The target is a tyrosine-type recombinase/integrase from Desulfovibrio, or possibly one domain of it. Its binding site is mostly helical, with adjoining loops, and mixes hydrophobic and charged side chains.

Target sequence: MDARSDSQFSVYGGFAVRGCRPLSIAESAAMFRAYAGRYRLRNQALHMLCVTTGLRVSEALSLRVADVVKKGRVVRRVKIARASTKRALAGRTIDLAAPARVAIARQVQWLLENGHLGRQQFLFLSQMGGRAITRAEAWNIFNQAARAAGLDEDQCTLGTHFWRKTYAEQVHRHFIAMLRRGALIHPMLETSRALGHKSMDSTEMYLSFNRECQQSALRHMETIHGYGMV

Starting minibinder, 87 residues: MDKKLVKKLLKIIKKYAKKGDYDKGYKKLKKELIKNGYSEENADKIAKFLMFTVKVKAKVFPMVFLSEDQMGLVKKTIEILLERLKK

Computed backbone of the complex, before any changes:
């Protein structure tokens, strides 16, 4: 019951007004720098993965080391094979921007150094071990980092989809700039595709999937979130 | 740039997207564009483009797709289309 009422009362119901908006680049960077403590690298990796891909937090939390590391290296593309994705019953492949790959590499190294050697370990392993952190735990982590960074003090709560909104805003602005420069694209359609909405009915638009547009968005994410590369 | 037309188109989009009446919104946009000197072909393209934009936004961000920030992006799209698809 409470989970079903999230959108009617919670941050999706418009009642957490400041927490519903996308983060700015400066806010994302400040929040990234605010993670601290034993699990800083885990939390930074989750932050960077979510903001550069627009993955739902639940999708990100499902990842295991084996999904992101092949032959000793962080992959450039990760397969998301979740049955709970309503718009895509089959898995999808997501490109990883360089700052996400760096943050993931640091988290994988931390896992190894702290005795978590199995390839089937969750990438975002909980303090208890044996499981990933939950969505509620991730939400608390992000909100604590936002408060520590001075964002939306006591009047705002970051919603469970604020990463998707942030990512979507950033790629949408990028696609609008491409349209302004003469690209023959539909910015919002390309944004929805970047978010994984592959089965969108587009009979009215006559626009095919644009891989070059999606790769341009990936490079844009590398530029605006480059603060994670240091 | 016809700022009066941009405001009118944005008002139509908000009204009909709020109701979920995307077909009626499209028809109203097309009519307004033709009234303002756009060819039937270009008015059709612009109206389809704009209503599809907010239809997708509503599906992706159902709670906030009409927020001031989101409608600012729609406004930018209107301005680009009116310039590119001259009357």
């Amino acid at each position: 019951m409470d989970a079903r009422s999230d959108s009617q009362f919670s941050v999706y119901g418009g009642f957490a007004v400041r927490g519903c908006r996308p983060l700015s680049i400066a806010e994302s960077a400040a929040m990234f720098r605010a993670y601290a403590g034993r699990y800083r690298l885990r939390n930074q990796a989750l932050h960077m993965l979510c903001v550069t891909t627009g993955l739902r937090v639940s999708e990100a939390l499902s990842l295991r080391v084996a999904d992101v590391v092949k032959k000793g290296r962080v992959v450039r593309r990760v397969k998301i094979a979740r049955a709970s994705t309503k718009r895509a019953l089959a898995g999808r492949t997501i490109d990883l921007a360089a700052p996400a790959r760096v943050a993931i590499a640091r988290q994988v190294q931390w896992l190894l150094e702290n005795g978590h050697l199995g390839r089937q370990q969750f990438l975002f392993l909980s303090q208890m071990g044996g499981r990933a952190i939950t969505r509620a735990e991730a939400w608390n982590i992000f909100n604590q980092a936002a408060r520590a960074a001075g964002l939306d003090e006591d009047q705002c709560t970051l919603g469970t989809h604020f990463w998707r909104k942030t990512y979507a805003e950033q790629v949408h602005r990028h696609f609008i700039a491409m349209l302004r420069r003469g690209a023959l694209i539909h910015p919002m359609l390309e944004t929805s595709r970047a978010l994984g909405h592959k089965s969108m009915d587009s009979t009215e638009m006559y626009l095919s999937f644009n891989r070059e547009c999606q790769q341009s968005a990936l490079r844009h994410m590398e530029t605006i979130h480059g603060y994670g590369m240091v | 740039m016809d700022k009066k037309l941009v405001k009118k188109l944005l008002k139509i989009i908000k009204k009909y997207a709020k109701k979920g009446d995307y077909d009626k919104g499209y028809k109203k946009l097309k009519k307004e564009l033709i009234k303002n000197g756009y060819s039937e072909e270009n008015a059709d393209k612009i109206a389809k483009f704009l209503m599809f934009t907010v239809k997708v936004k509503a599906k992706v961000f159902p709670m906030v797709f009409l927020s001031e920030d989101q409608m600012g992006l729609v406004k930018k799209t209107i301005e680009i289309l009116l310039e590119r698809l001259k009357k």

The binder faces target residues such as H172, H186 and M188 with its third and fourth helices and the loop between them. All structures and binding effects here come from computation rather than measurement. Each variant is made from, and compared with, the best design so far, called the incumbent.

## Variant 1

What do V56I and L73Q mean for target engagement?

Prediction: Probably far weaker engagement. In the incumbent, V56 on helix 3 meets target M188 and M200, while L73 on helix 4 lies against target H172, R173 and I176. The variant has no dependable pose. Polar glutamine may suit that patch poorly, but neither change is tested alone.

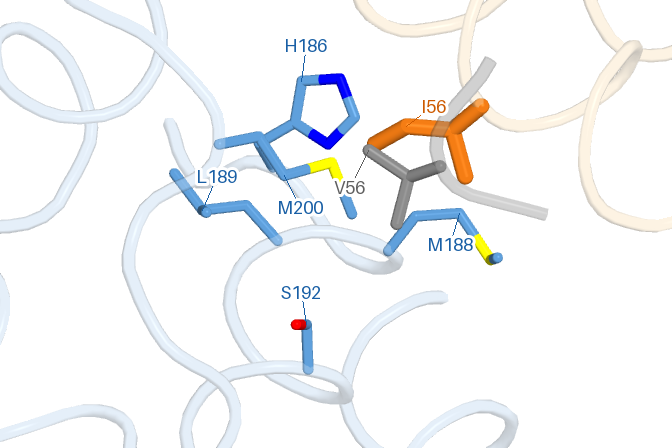
V56I near target M188 and M200, with the old side chain gray, the new one orange and target residues blue. Only one of the repeated predictions is pictured each time, with dashes for its possible hydrogen bonds; the discussion ignores those that don't recur across predictions.

## Variant 2

Would F61Y make the binder better?

Prediction: Probably not; it looks far worse. The binder's loop residue F61 rests against target K165 and A168. Tyrosine adds only a hydroxyl, yet the binding mode becomes uncertain, suggesting little tolerance for extra size or polarity.

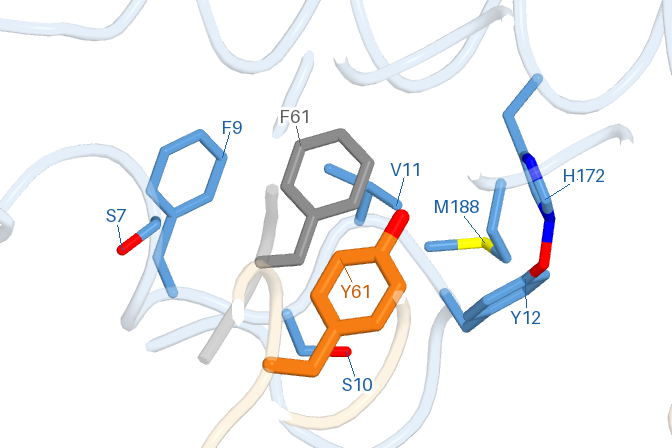
F61Y with target F9, Y12 and H172.

## Variant 3

Does the variant with F49N and R84S outperform the incumbent?

Prediction: No, it falls far short. On helix 3, F49 contacts target H186 and P187; on helix 4, R84 hydrogen-bonds to the target backbone at L179 and A183. The variant cannot be placed reliably. Serine is probably too short for those bonds, though either change could contribute.

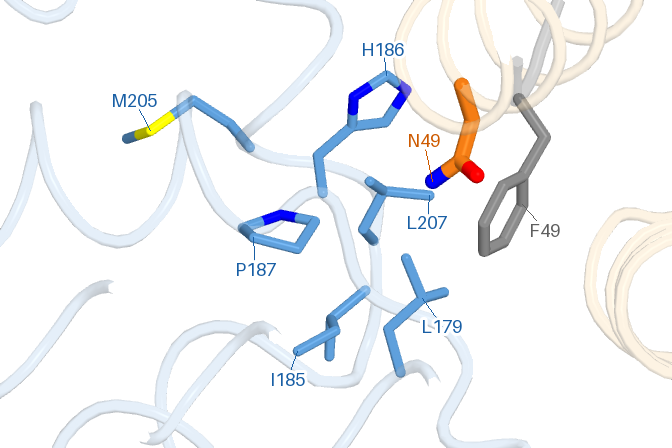
F49N near target H186 and P187.

## Variant 4

Do K48Q, V60A and M63I reduce binding?

Prediction: Yes, sharply. The incumbent's V60, ending helix 3, meets target M188 and S192, its loop residue M63 touches target Y12, and its K48 has no lasting partner. No convincing complex emerges. Alanine may leave a gap, but its effect is not isolated.

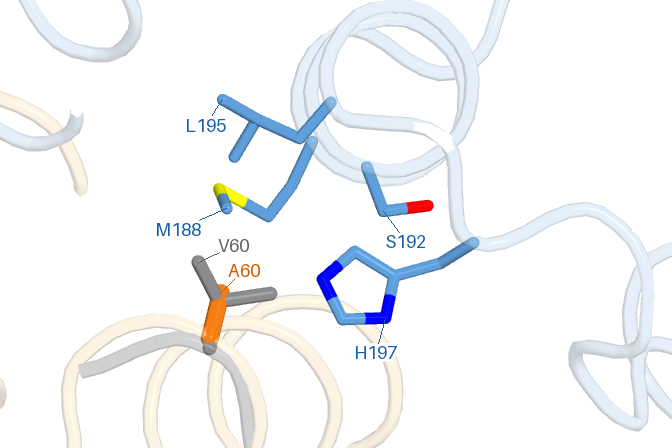
V60A laid onto the incumbent's pose, near target M188 and S192.

## Variant 5

How do V60L and Q70D affect target engagement?

Prediction: They probably weaken it greatly. Binder Q70, on helix 4, has no regular contact to lose. Leucine might crowd target M188 and S192 where valine fits, or the new charge might hurt; without a trustworthy pose, the cause stays open.

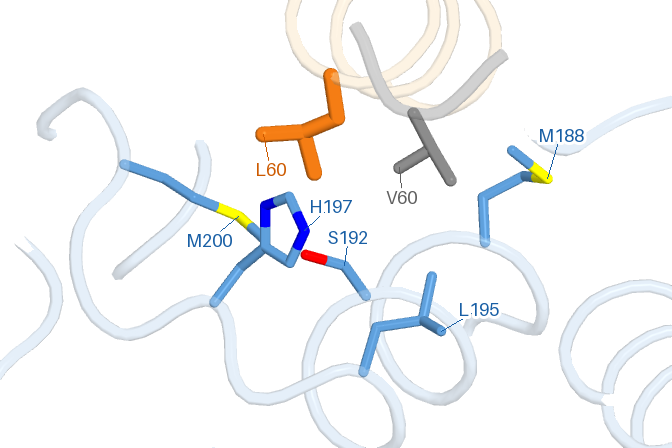
V60L near target M188, S192 and L195.

## Variant 6

Would F52Q with V64D improve the binder?

Prediction: Probably, yes. In the binder's loop, V64 only grazes target C20 and K165, whereas D64 forms a salt bridge with that lysine. On helix 3, Q52 keeps the phenylalanine's contact with target L189 but loses target H186. The charge pair plausibly outweighs that loss. Both changes carry forward.

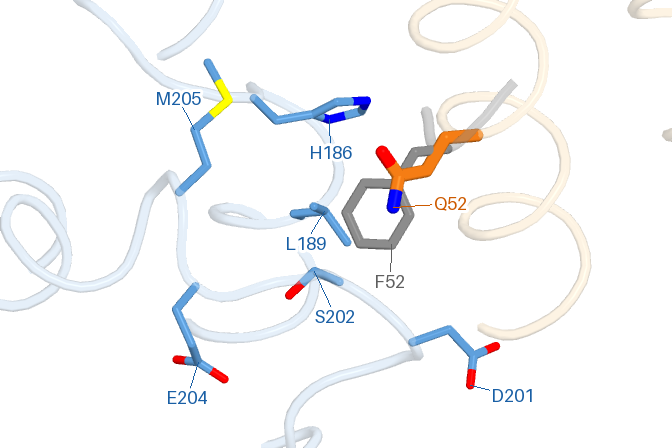
F52Q near target H186 and L189.

## Variant 7

Does the F49R variant bind better than the incumbent?

Prediction: No, it does far worse. Binder F49 lies against target H186 and P187, with a backbone hydrogen bond to the histidine. Arginine leaves the pose unresolved, perhaps because a long, charged side chain fits poorly beside this target loop.

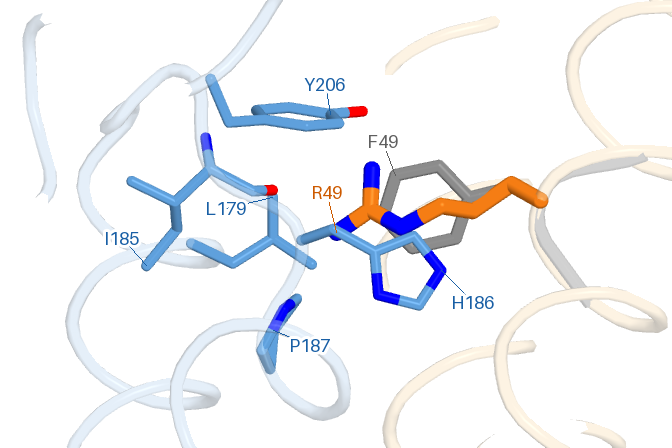
F49R laid onto the incumbent's pose, near target H186 and P187.

## Variant 8

Do K57M and M63D reduce binding?

Prediction: Yes, they reduce it. On helix 3, M57 still touches target M188 but lacks the lysine's hydrogen bond to target H172, a possible cause. Binder M63 brushes target Q8, while D63 finds no stable partner. The binder shifts, gaining contacts with target V11, Y12 and Y206 but losing some with target M188 and L189.

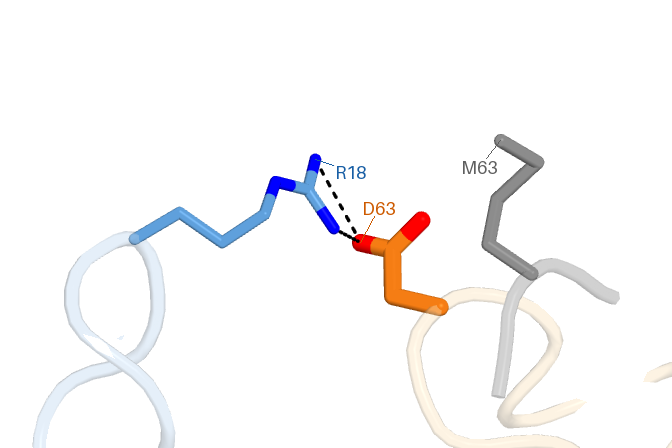
M63D near target R18, with the old binder laid onto the new pose.

## Variant 9

What do F61Y and L66R do to target engagement?

Prediction: Engagement is probably much weaker. Both changes sit in the binder's loop, where L66 makes no consistent contact and F61 meets target K165 and A168. The placement is again uncertain, and variant 2 suggests that tyrosine alone could account for it.

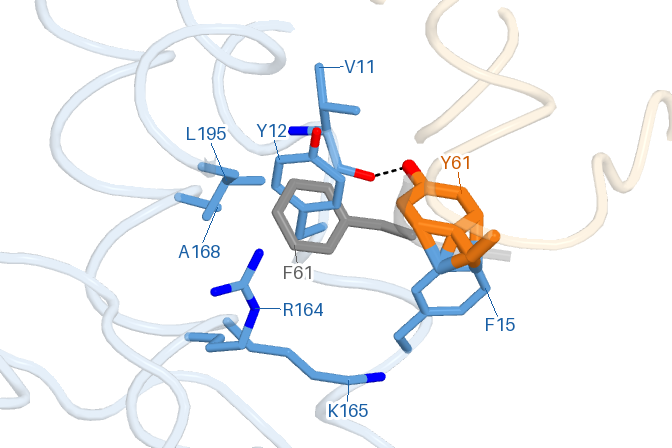
F61Y near target Y12, K165 and A168.

## Variant 10

Would D69R make the binder better?

Prediction: Probably, yes. On helix 4, D69 sits near target E169, another negative charge. Arginine turns that likely repulsion into a salt bridge and also touches target P22. This apparently outweighs its closeness to positive target R173 and the loss of binder D64's salt bridge. D69R is kept.

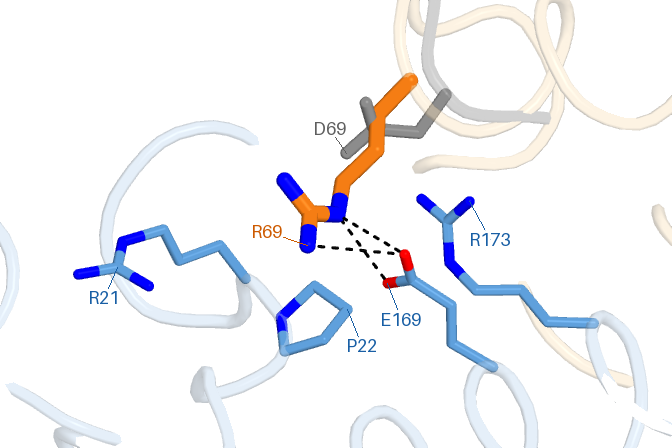
D69R among target R21, P22, E169 and R173.

## Variant 11

Does the variant with V56L and K76E outperform the incumbent?

Prediction: Yes, it does. Binder L56 keeps valine's contact with target M188 and extends to target L189. On helix 4, K76 lies near like-charged target R173, whereas E76 forms a salt bridge with target R180. Binder Q70 also gains a hydrogen bond to target E169. Fuller packing and better charge matching may both help, and both changes stay.

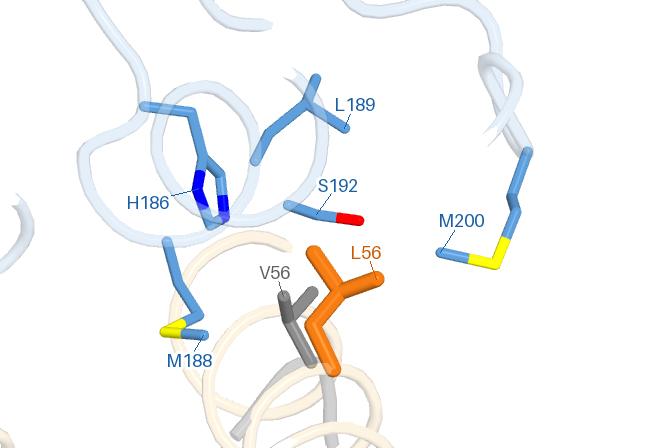
V56L near target M188 and L189.

## Variant 12

Do V60S and F61R weaken binding?

Prediction: Yes, severely. The incumbent's V60 nestles against target M188 and L195, and its F61 against target K165, A168 and E169. Making both polar presumably strips out hydrophobic packing, and no reliable pose remains.

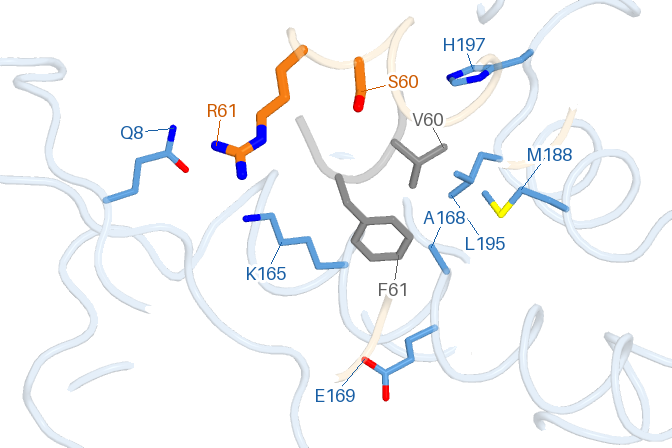
V60S and F61R laid onto the incumbent's pose, near target K165, A168 and M188.

## Variant 13

What do K45E, K48E and K57H mean for target engagement?

Prediction: Probably weaker engagement. On helix 3, K45 and K48 only skim the target around Y206; binder E45 loses touch, and E48 grazes target E204. Binder H57 retains target M188 but gives up the lysine's packing and hydrogen bond with target H172. That loss echoes variant 8, although contacts with target E169 and H186 also disappear.

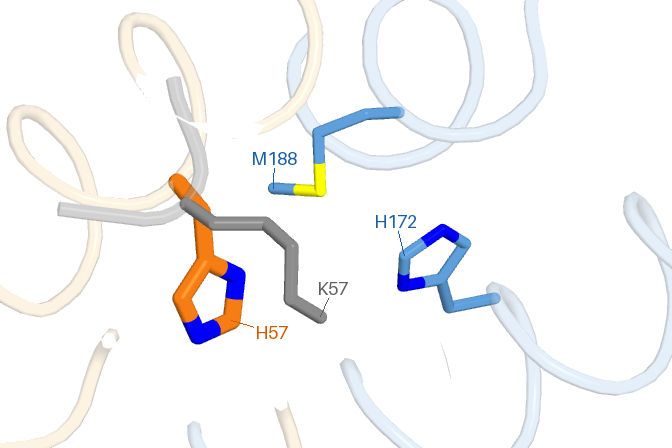
K57H near target H172 and M188.

## Variant 14

Would K3E, F49N and Q52K improve the binder?

Prediction: Probably, yes. Binder N49 keeps the backbone hydrogen bond to target H186 but loses the ring's packing, and binder T53 loses its hydrogen bond to that histidine. Binder K52 touches it as glutamine does, while position 3, on helix 1, stays out of steady contact. These contacts do not explain the gain. All three changes carry forward, so F49N, also in variant 3, is tolerable in this setting.

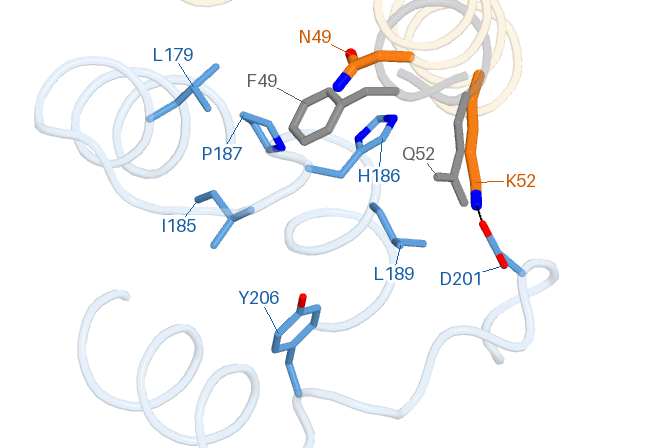
F49N and Q52K near target H186, P187 and L189.

## Variant 15

Does the variant with K59L and M63R outperform the incumbent?

Prediction: No, they perform alike. Neither lysine nor leucine at position 59, on helix 3, holds the target steadily, and binder position 63 merely trades a glancing contact with target F9 for one with target V17. The incumbent stays.

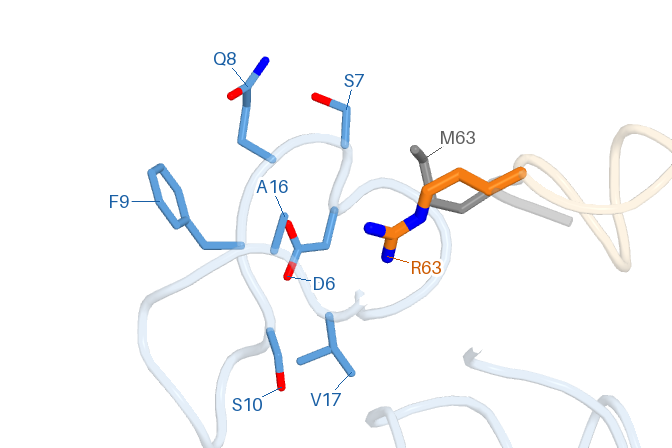
M63R near target F9 and V17.

## Variant 16

Do I13T and M63D reduce binding?

Prediction: No, binding holds about level. Position 13, on helix 1, remains outside the interface. Binder D63 replaces a faint contact with target F9 with a salt bridge to target K165, and binder K52 pairs with target E204, while binder R69 leaves target P22. New salt bridges need not bring a net gain, and neither change is kept.

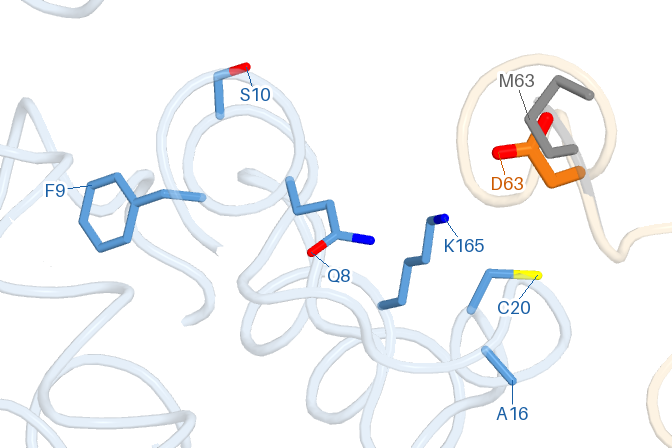
M63D near target F9 and K165.

## Variant 17

How do T53E, L56F and F61W affect target engagement?

Prediction: Engagement is probably far weaker. Binder E53 adds a hydrogen bond to target H172, F56 exchanges target L189 for target T191 and S192, and W61 spreads to target P22 and H172. Yet the binder shifts: its N49 and K52 lose target H186, and its K57 loses the hydrogen bond to target H172. The combined bulk may pry it out of position.

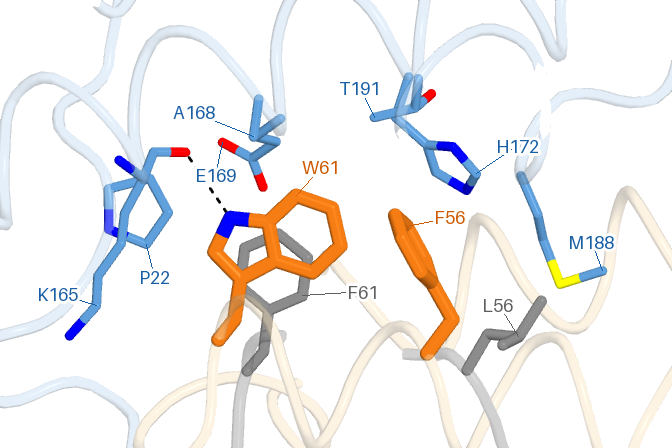
F61W and L56F with target K165, H172, M188 and T191.

## What the target wants

The best design carries K3E, F49N, F52K (by way of glutamine), V56L, V64D, D69R and K76E. It is predicted to bind far better than the start, with a confidently modelled interface.

Its sequence: MDEKLVKKLLKIIKKYAKKGDYDKGYKKLKKELIKNGYSEENADKIAKNLMKTVKLKAKVFPMDFLSERQMGLVKETIEILLERLKK

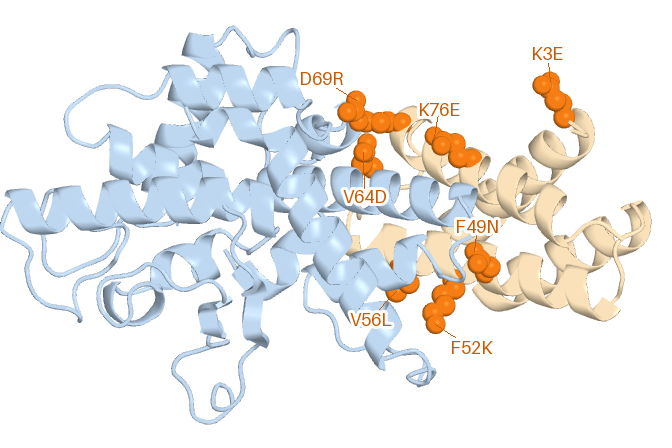
The whole final complex, with the target pale blue, the binder pale orange and side chains that differ from the start as orange spheres.

The predictions favor a hydrophobic center of moderate size: binder L56 and V60 around target M188, and F61 against target K165 and A168. On helix 4, L73 and I80 extend the packing and R84 bonds to the target backbone, though none is tested alone.

Around that center, they favor matched polar partners: binder R69 and Q70 with target E169, E76 with target R180, K57 with target H172, and a backbone hydrogen bond between binder position 49 and target H186.

They disfavor tyrosine at binder position 61 and arginine at 49. Combinations that replace binder V60 or K57, or enlarge several central side chains at once, also look worse.